Biochemist: A tyrosine stands out on one of this target's helices. What protein does it belong to, and what binder do we start from?

Structural biologist: The target is a Streptomyces protein containing a bifunctional DNA primase/polymerase N-terminal domain, and the binder is a 63-residue minibinder. Every structure and binding change here is computed, with no measurement to confirm it.

Biochemist: The target sequence is: MTSTLLPRTHPGCAWLTETLLDPSPAYAGWQRERLAPVPSTGIWRVVEAPLYPSIDALCVLRMSGNAGPVLGSSDARRAWWLVAAGTATLLADVPGAVVHPGGWVLDCPAPGIGAGGRTWLHPPYGTGLLTPARLLREALLDAREMEVMER

The starting binder is: MKLTKEELIEALKQARKDFDEVSKENLEHEKKHGITNKDANRILSSSLDYLFELRVELKKELK

Backbone model:
């Protein structure tokens, strides 16, 4: 019950697809409440990182008003962060991180829906806010230190 | 309610297990029936919110 908007009226879906020549495949998947292919061809890139360090980092980023979209999968133990295209390489040396190139296809559900084992940990709201790569780097490195302290 | 550091760590471990279990059940339901479980989607969102709450409280206790 968390999302009652049709995908074509959801501002997050509109934002995710705004740079695509043909958004129809994305909307087709979302209308069936399944994963949809969204190429990273515009202003954002995908940085993949371990799930639970990402949840910890997200907690901190939300508190400072800096959280942008991040998708998570418990099954994969991974999260996929959207960052500005020119900044993604700042995360290349973060343990467990994978910086995906432009054009990489993010398979994602509509905001508010879980599908294919994936759910938005922090959905795109249509505002265009992206997680600043420098803050994400710091937050992920801090989350790793915090994990050690839990033991 | 105020939990000790040790109680927060255990609650967090349990909350992670609960999030994993709901995620697994939703995925298995989708594979078996070809459709998502709408109740599980709502439970996932609530489980994530609880994880955030526990993480905030644990950070306070670790300083």

How do they meet?

Structural biologist: Binder helix 1 holds that tyrosine, target Tyr52, through Arg16 and Asp20. Helix 2 lies along the target's helices, and the connecting loop approaches a glycine-rich target loop.

Biochemist: Is Thr36Val, in the binder's loop, better, worse or a tie?

Structural biologist: Better, by prediction, so it is kept. Valine gives up threonine's hydrogen bond to target Glu33 but rests against both that residue and Ala115. A nonpolar group apparently suffices here.

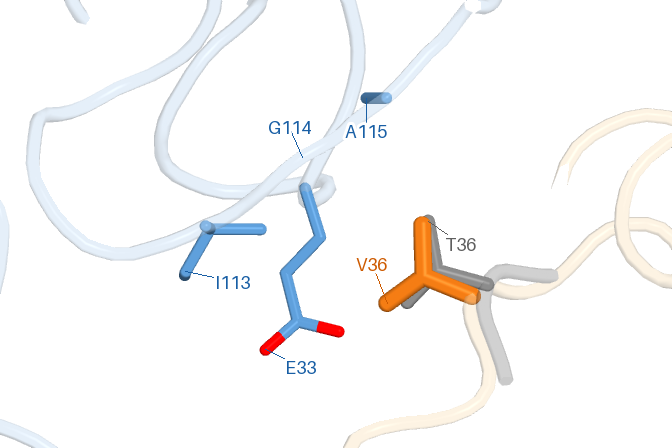
Thr36Val near target Glu33 and Ala115, with the old side chain gray, the new one orange and target residues blue. In every panel, a dashed line is a polar contact in that particular model; the text follows the consensus of the predictions, so the two can differ.

Biochemist: Does binding get worse or better with Asn41Asp, on helix 2?

Structural biologist: Better, most likely, and it carries forward. Aspartate keeps the hydrogen bond to the backbone of target Gly114, plausibly as a stronger acceptor. It also meets target Ile113, as binder Val36 and Lys38 now do.

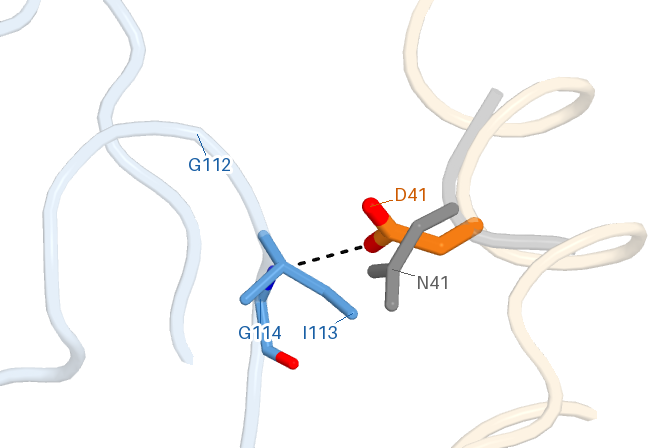
Asn41Asp beside target Ile113 and Gly114.

Biochemist: Does binding rise after Leu44Phe, further along that helix?

Structural biologist: No, predicted binding falls sharply. Either side chain touches target Thr119, but binder Phe19 shifts and Lys38 loses target Ile113. The ring may crowd its neighbors.

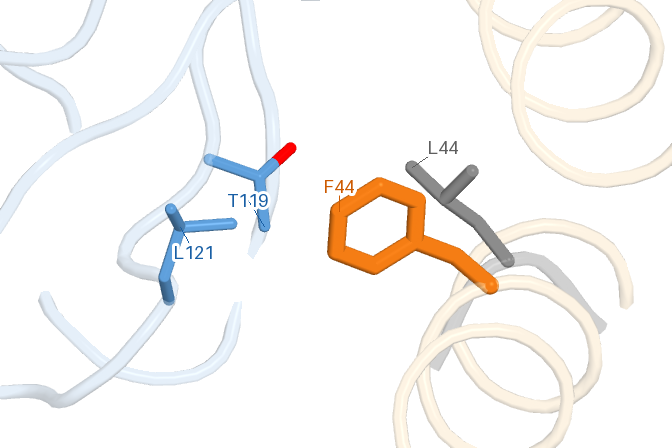
Leu44Phe with target Thr119 and Leu121.

Biochemist: Does Asp41Ser enhance affinity over the best design so far?

Structural biologist: No, modelled affinity is diminished. Serine only grazes target Gly114, losing the hydrogen bond and the Ile113 contact. It is probably too short.

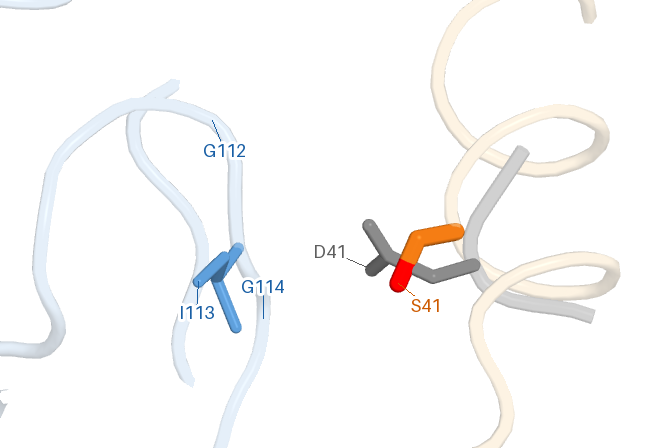
Asp41Ser facing target Gly112, Ile113 and Gly114.

Biochemist: Does Glu30Leu, on helix 1, reduce affinity?

Structural biologist: Yes, predicted affinity decreases. Glutamate lies against target Ala115 and hydrogen-bonds to the Gly116 backbone. Leucine cannot make that bond and finds no stable contact. The binder also sits differently, so the cause may not be purely local.

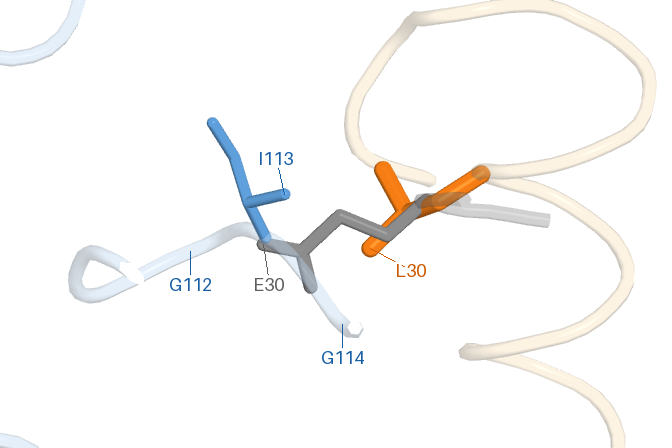
Glu30Leu near target Gly112, Ile113 and Gly114, with the old binder overlaid on the new pose.

Biochemist: How is binding affected by Phe52Met/Lys59Arg, both on helix 2?

Structural biologist: Positively, in the prediction, and both stay. Methionine retains phenylalanine's contacts with target Leu58, Cys59 and Arg62 but drops Ile55. Arginine keeps lysine's contact with target Val60, adding Met146 and a salt bridge to Asp142. Binder Arg16 loses its bridge to target Glu150. Neither mutation can be credited alone.

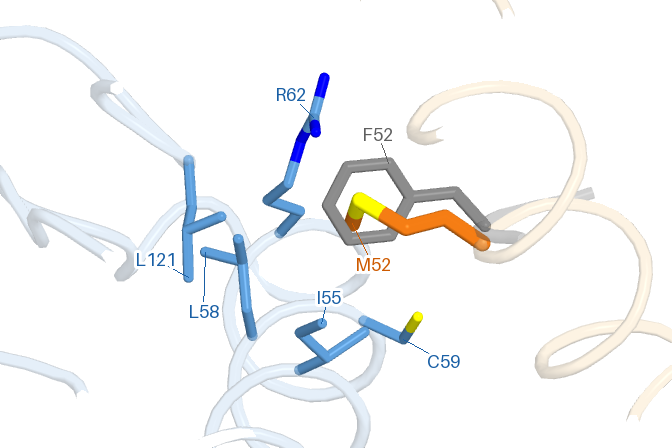
Phe52Met among target Ile55, Leu58, Cys59 and Arg62.

Biochemist: Better, worse or a tie for Lys38Ile/Asp41Leu, early in helix 2?

Structural biologist: Much worse, as computed. Isoleucine loses lysine's salt bridge to target Glu33 and its contact with Ile113. Leucine still touches Ile113 but cannot hydrogen-bond to Gly114. Binder Val36 loses its hold too, suggesting that this corner needs polar anchors.

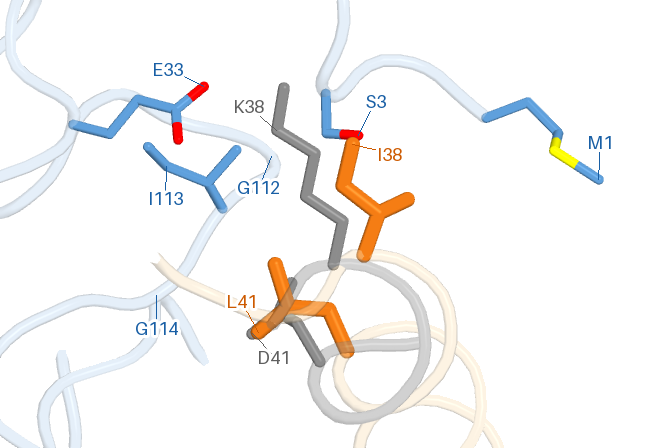
Lys38Ile/Asp41Leu with target Glu33, Ile113 and Gly114.

Biochemist: Which way does binding go with Asp20Pro, on helix 1?

Structural biologist: Most likely far worse. Aspartate hydrogen-bonds to target Tyr52 and Ser74 and pairs with Arg77. Proline makes none of these bonds and may also distort the helix.

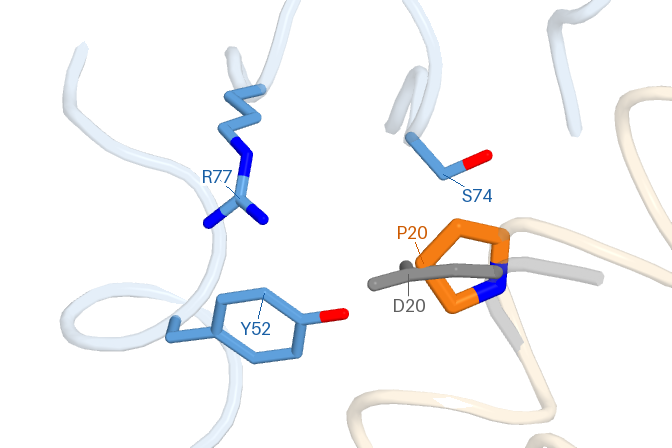
Asp20Pro opposite target Tyr52, Ser74 and Arg77.

Biochemist: Does binding rise after Met52Phe/Arg55Lys, on helix 2?

Structural biologist: No, the prediction stays about flat, so neither is adopted. Phenylalanine regains target Ile55, and lysine preserves arginine's salt bridges to target Asp56 and Glu150. The chemistry is similar, though opposing effects could also cancel.

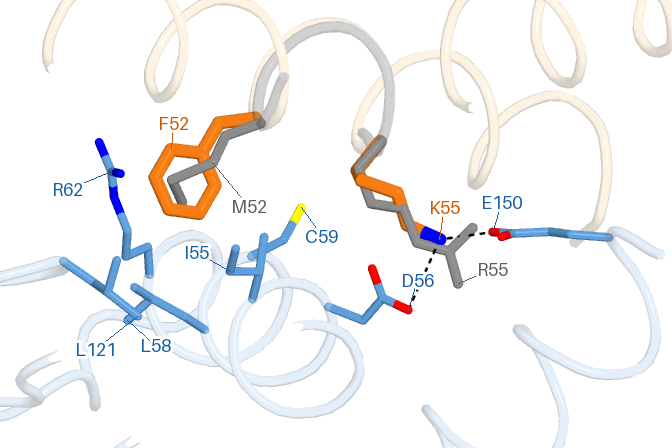
Met52Phe/Arg55Lys with target Ile55, Asp56, Cys59 and Glu150.

Biochemist: Is affinity enhanced by Leu51Glu, on the same helix?

Structural biologist: No, expected affinity is greatly diminished. Leucine covers target Tyr52 and Ile55, whereas glutamate touches only Ile55. A charge is probably costly on this nonpolar patch.

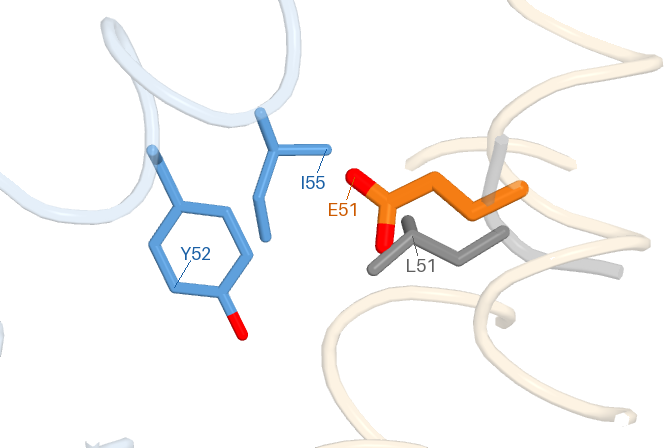
Leu51Glu against target Tyr52 and Ile55.

Biochemist: Does Phe19Trp/Arg55His, one mutation on each helix, reduce affinity?

Structural biologist: Yes, it appears to decrease in the model. Phenylalanine touches target Ser74, and tryptophan adds target Leu51, Tyr52, Ile55 and Leu121. Histidine trades both salt bridges for a hydrogen bond to target Asp56. Either mutation could be responsible, but extra contacts evidently guarantee nothing.

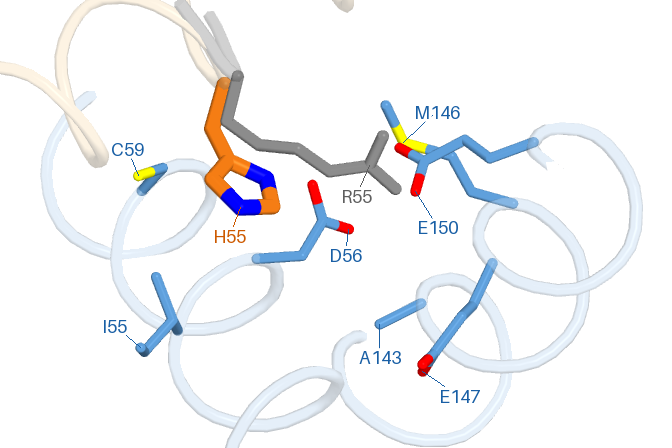
Arg55His near target Asp56, Cys59 and Glu150.

Biochemist: What does Leu51Ala do to binding?

Structural biologist: The predicted effect is strongly negative. Alanine keeps hold of neither target Tyr52 nor Ile55. Taken with the glutamate result, this suggests the position needs both reach and nonpolar character.

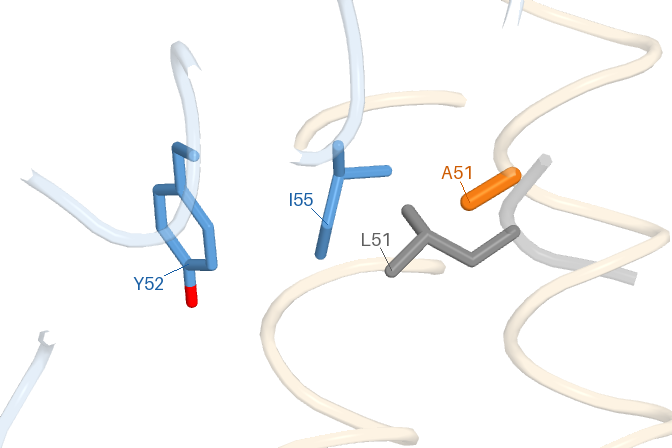
Leu51Ala facing target Tyr52 and Ile55.

Biochemist: How would you tag Lys38Pro: better, worse or a tie?

Structural biologist: Worse, by prediction. Proline has neither the charge to pair with target Glu33 nor, apparently, the length to reach Ile113, and both contacts disappear.

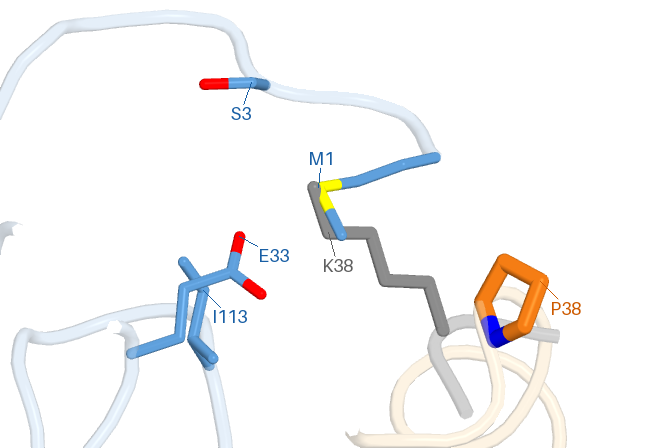
Lys38Pro near target Glu33 and Ile113.

Biochemist: Does Leu44Phe help or hurt now that the binder carries Met52 and Arg59?

Structural biologist: It most likely hurts badly, as before. The ring reaches target Leu121 as well as Thr119, but binder Phe19 shifts again and binder Leu51 loses target Tyr52. Crowding remains a plausible cause.

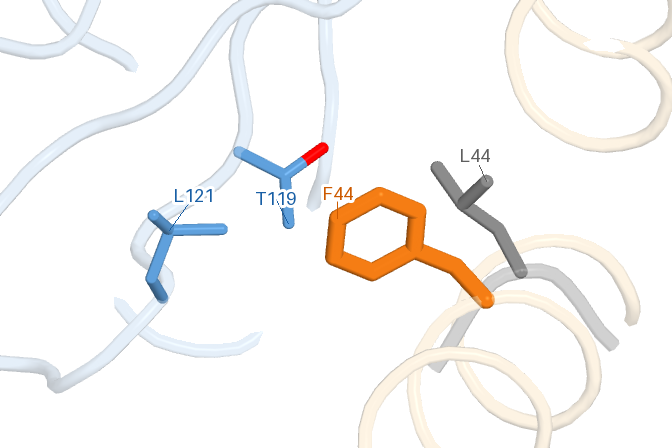
Leu44Phe beside target Thr119 and Leu121.

Biochemist: Does binding rise after Phe19Met/Leu62Lys, on helix 1 and at the end of helix 2?

Structural biologist: No, computed binding falls steeply. Methionine touches target Tyr52 instead of Ser74, while lysine keeps leucine's contact with target Met146 but brings a charge to it. Binder Leu27, Leu44 and Leu51 also lose contacts. The two mutations' effects cannot be separated.

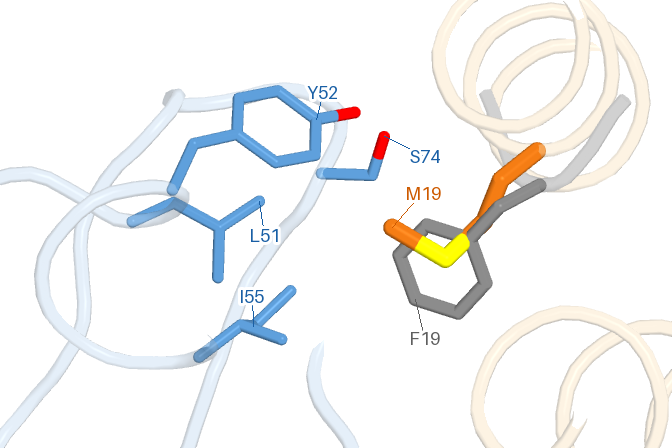
Phe19Met with target Tyr52 and Ser74.

Biochemist: Does Lys38Thr show enhanced affinity over the best design so far?

Structural biologist: No, predicted affinity is lower. Threonine merely brushes target Ile113 and loses the Glu33 salt bridge. As with proline, length and charge seem to be what is missing.

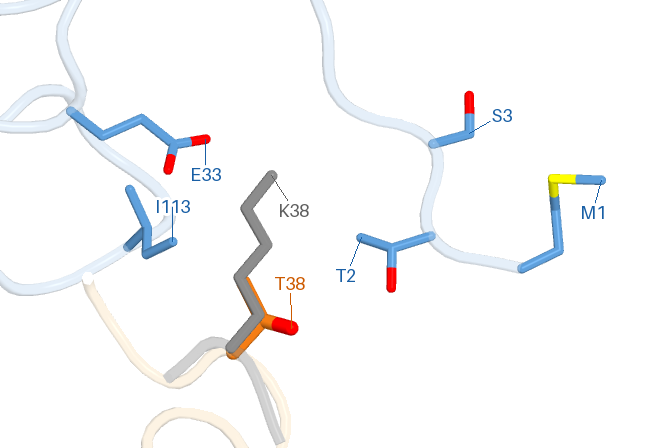
Lys38Thr near target Glu33 and Ile113.

Biochemist: Does Phe19Val reduce affinity?

Structural biologist: Yes, modelled affinity drops. Valine scarcely reaches target Ser74 or Tyr52, and binder Leu27, Leu44 and Met52 each lose a contact. The phenyl ring may help seat its neighbors.

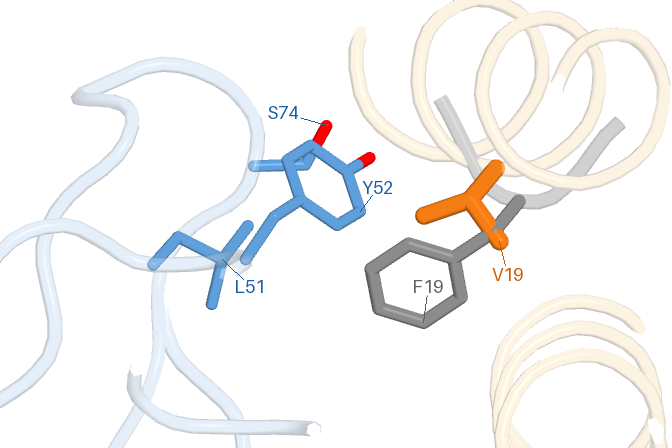
Phe19Val opposite target Tyr52 and Ser74.

Biochemist: How is binding affected by Arg55Gln?

Structural biologist: Positively, the prediction says, and it is kept. Glutamine still lies against target Asp56 and Cys59, replacing two salt bridges with a hydrogen bond to Glu150. Binder Arg16 regains its bridge to Glu150, Ile9 touches that residue too, and binder Leu58 meets target Met146. Less crowding of positive charge might help, but the Arg16 bridge also returns in poorer variants, so it cannot be the whole explanation.

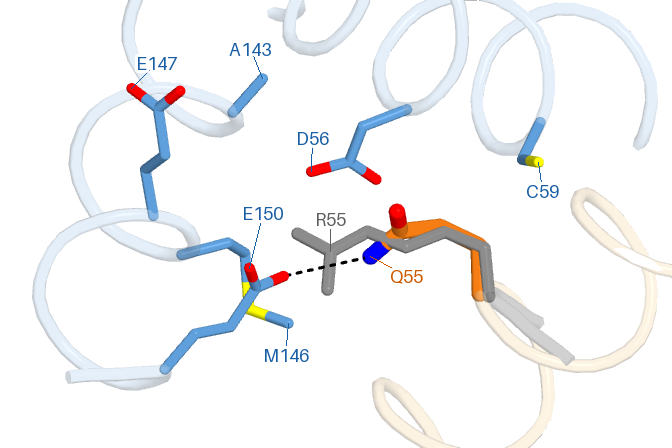
Arg55Gln with target Asp56, Cys59 and Glu150.

Biochemist: Better, worse or a tie for Ser23Ala, on helix 1?

Structural biologist: A predicted tie, so serine stays. It only skims target Ser74 and Gly117, and alanine skims Ser74. The hydroxyl seems to contribute little.

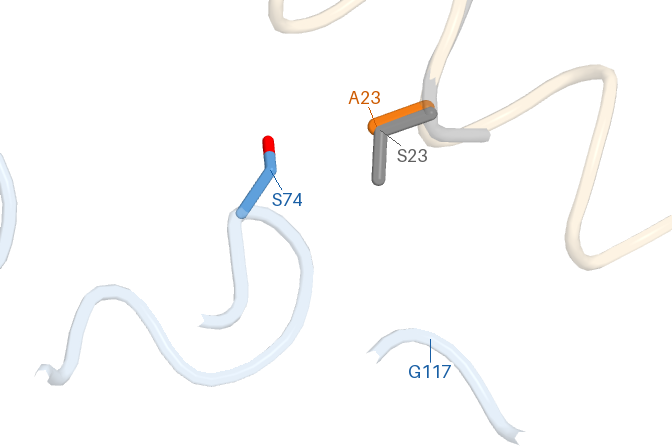
Ser23Ala near target Ser74 and Gly117.

Biochemist: Which design is best overall?

Structural biologist: The one carrying Thr36Val/Asn41Asp/Phe52Met/Arg55Gln/Lys59Arg. It is predicted to bind far better than the start, with a confidently modelled interface.

Its sequence is: MKLTKEELIEALKQARKDFDEVSKENLEHEKKHGIVNKDADRILSSSLDYLMELQVELRKELK

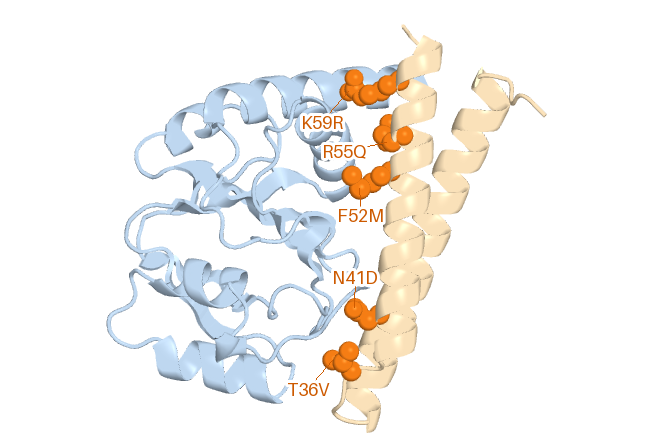
The final complex, with the target pale blue, the binder pale orange and side chains that differ from the start as orange spheres.

Biochemist: So what does this target want from a binder?

Structural biologist: The predictions favor polar anchors around a closely fitted nonpolar center. Binder Asp20 engages target Tyr52, Ser74 and Arg77. Binder Glu30 and Asp41 hydrogen-bond to the backbone of the target's glycine-rich loop, with nonpolar Val36 alongside and the long, positive Lys38 reaching target Glu33.

In the center, they favor leucine at binder positions 44 and 51 and phenylalanine at 19. Toward the target's acidic helices, neutral Gln55 is preferred to arginine, and Met52 with Arg59 is supported as a pair. They disfavor stripping the anchors of their polar groups or reach, an aromatic ring at 44, a charged or tiny side chain at 51, and shrinking 19 to valine.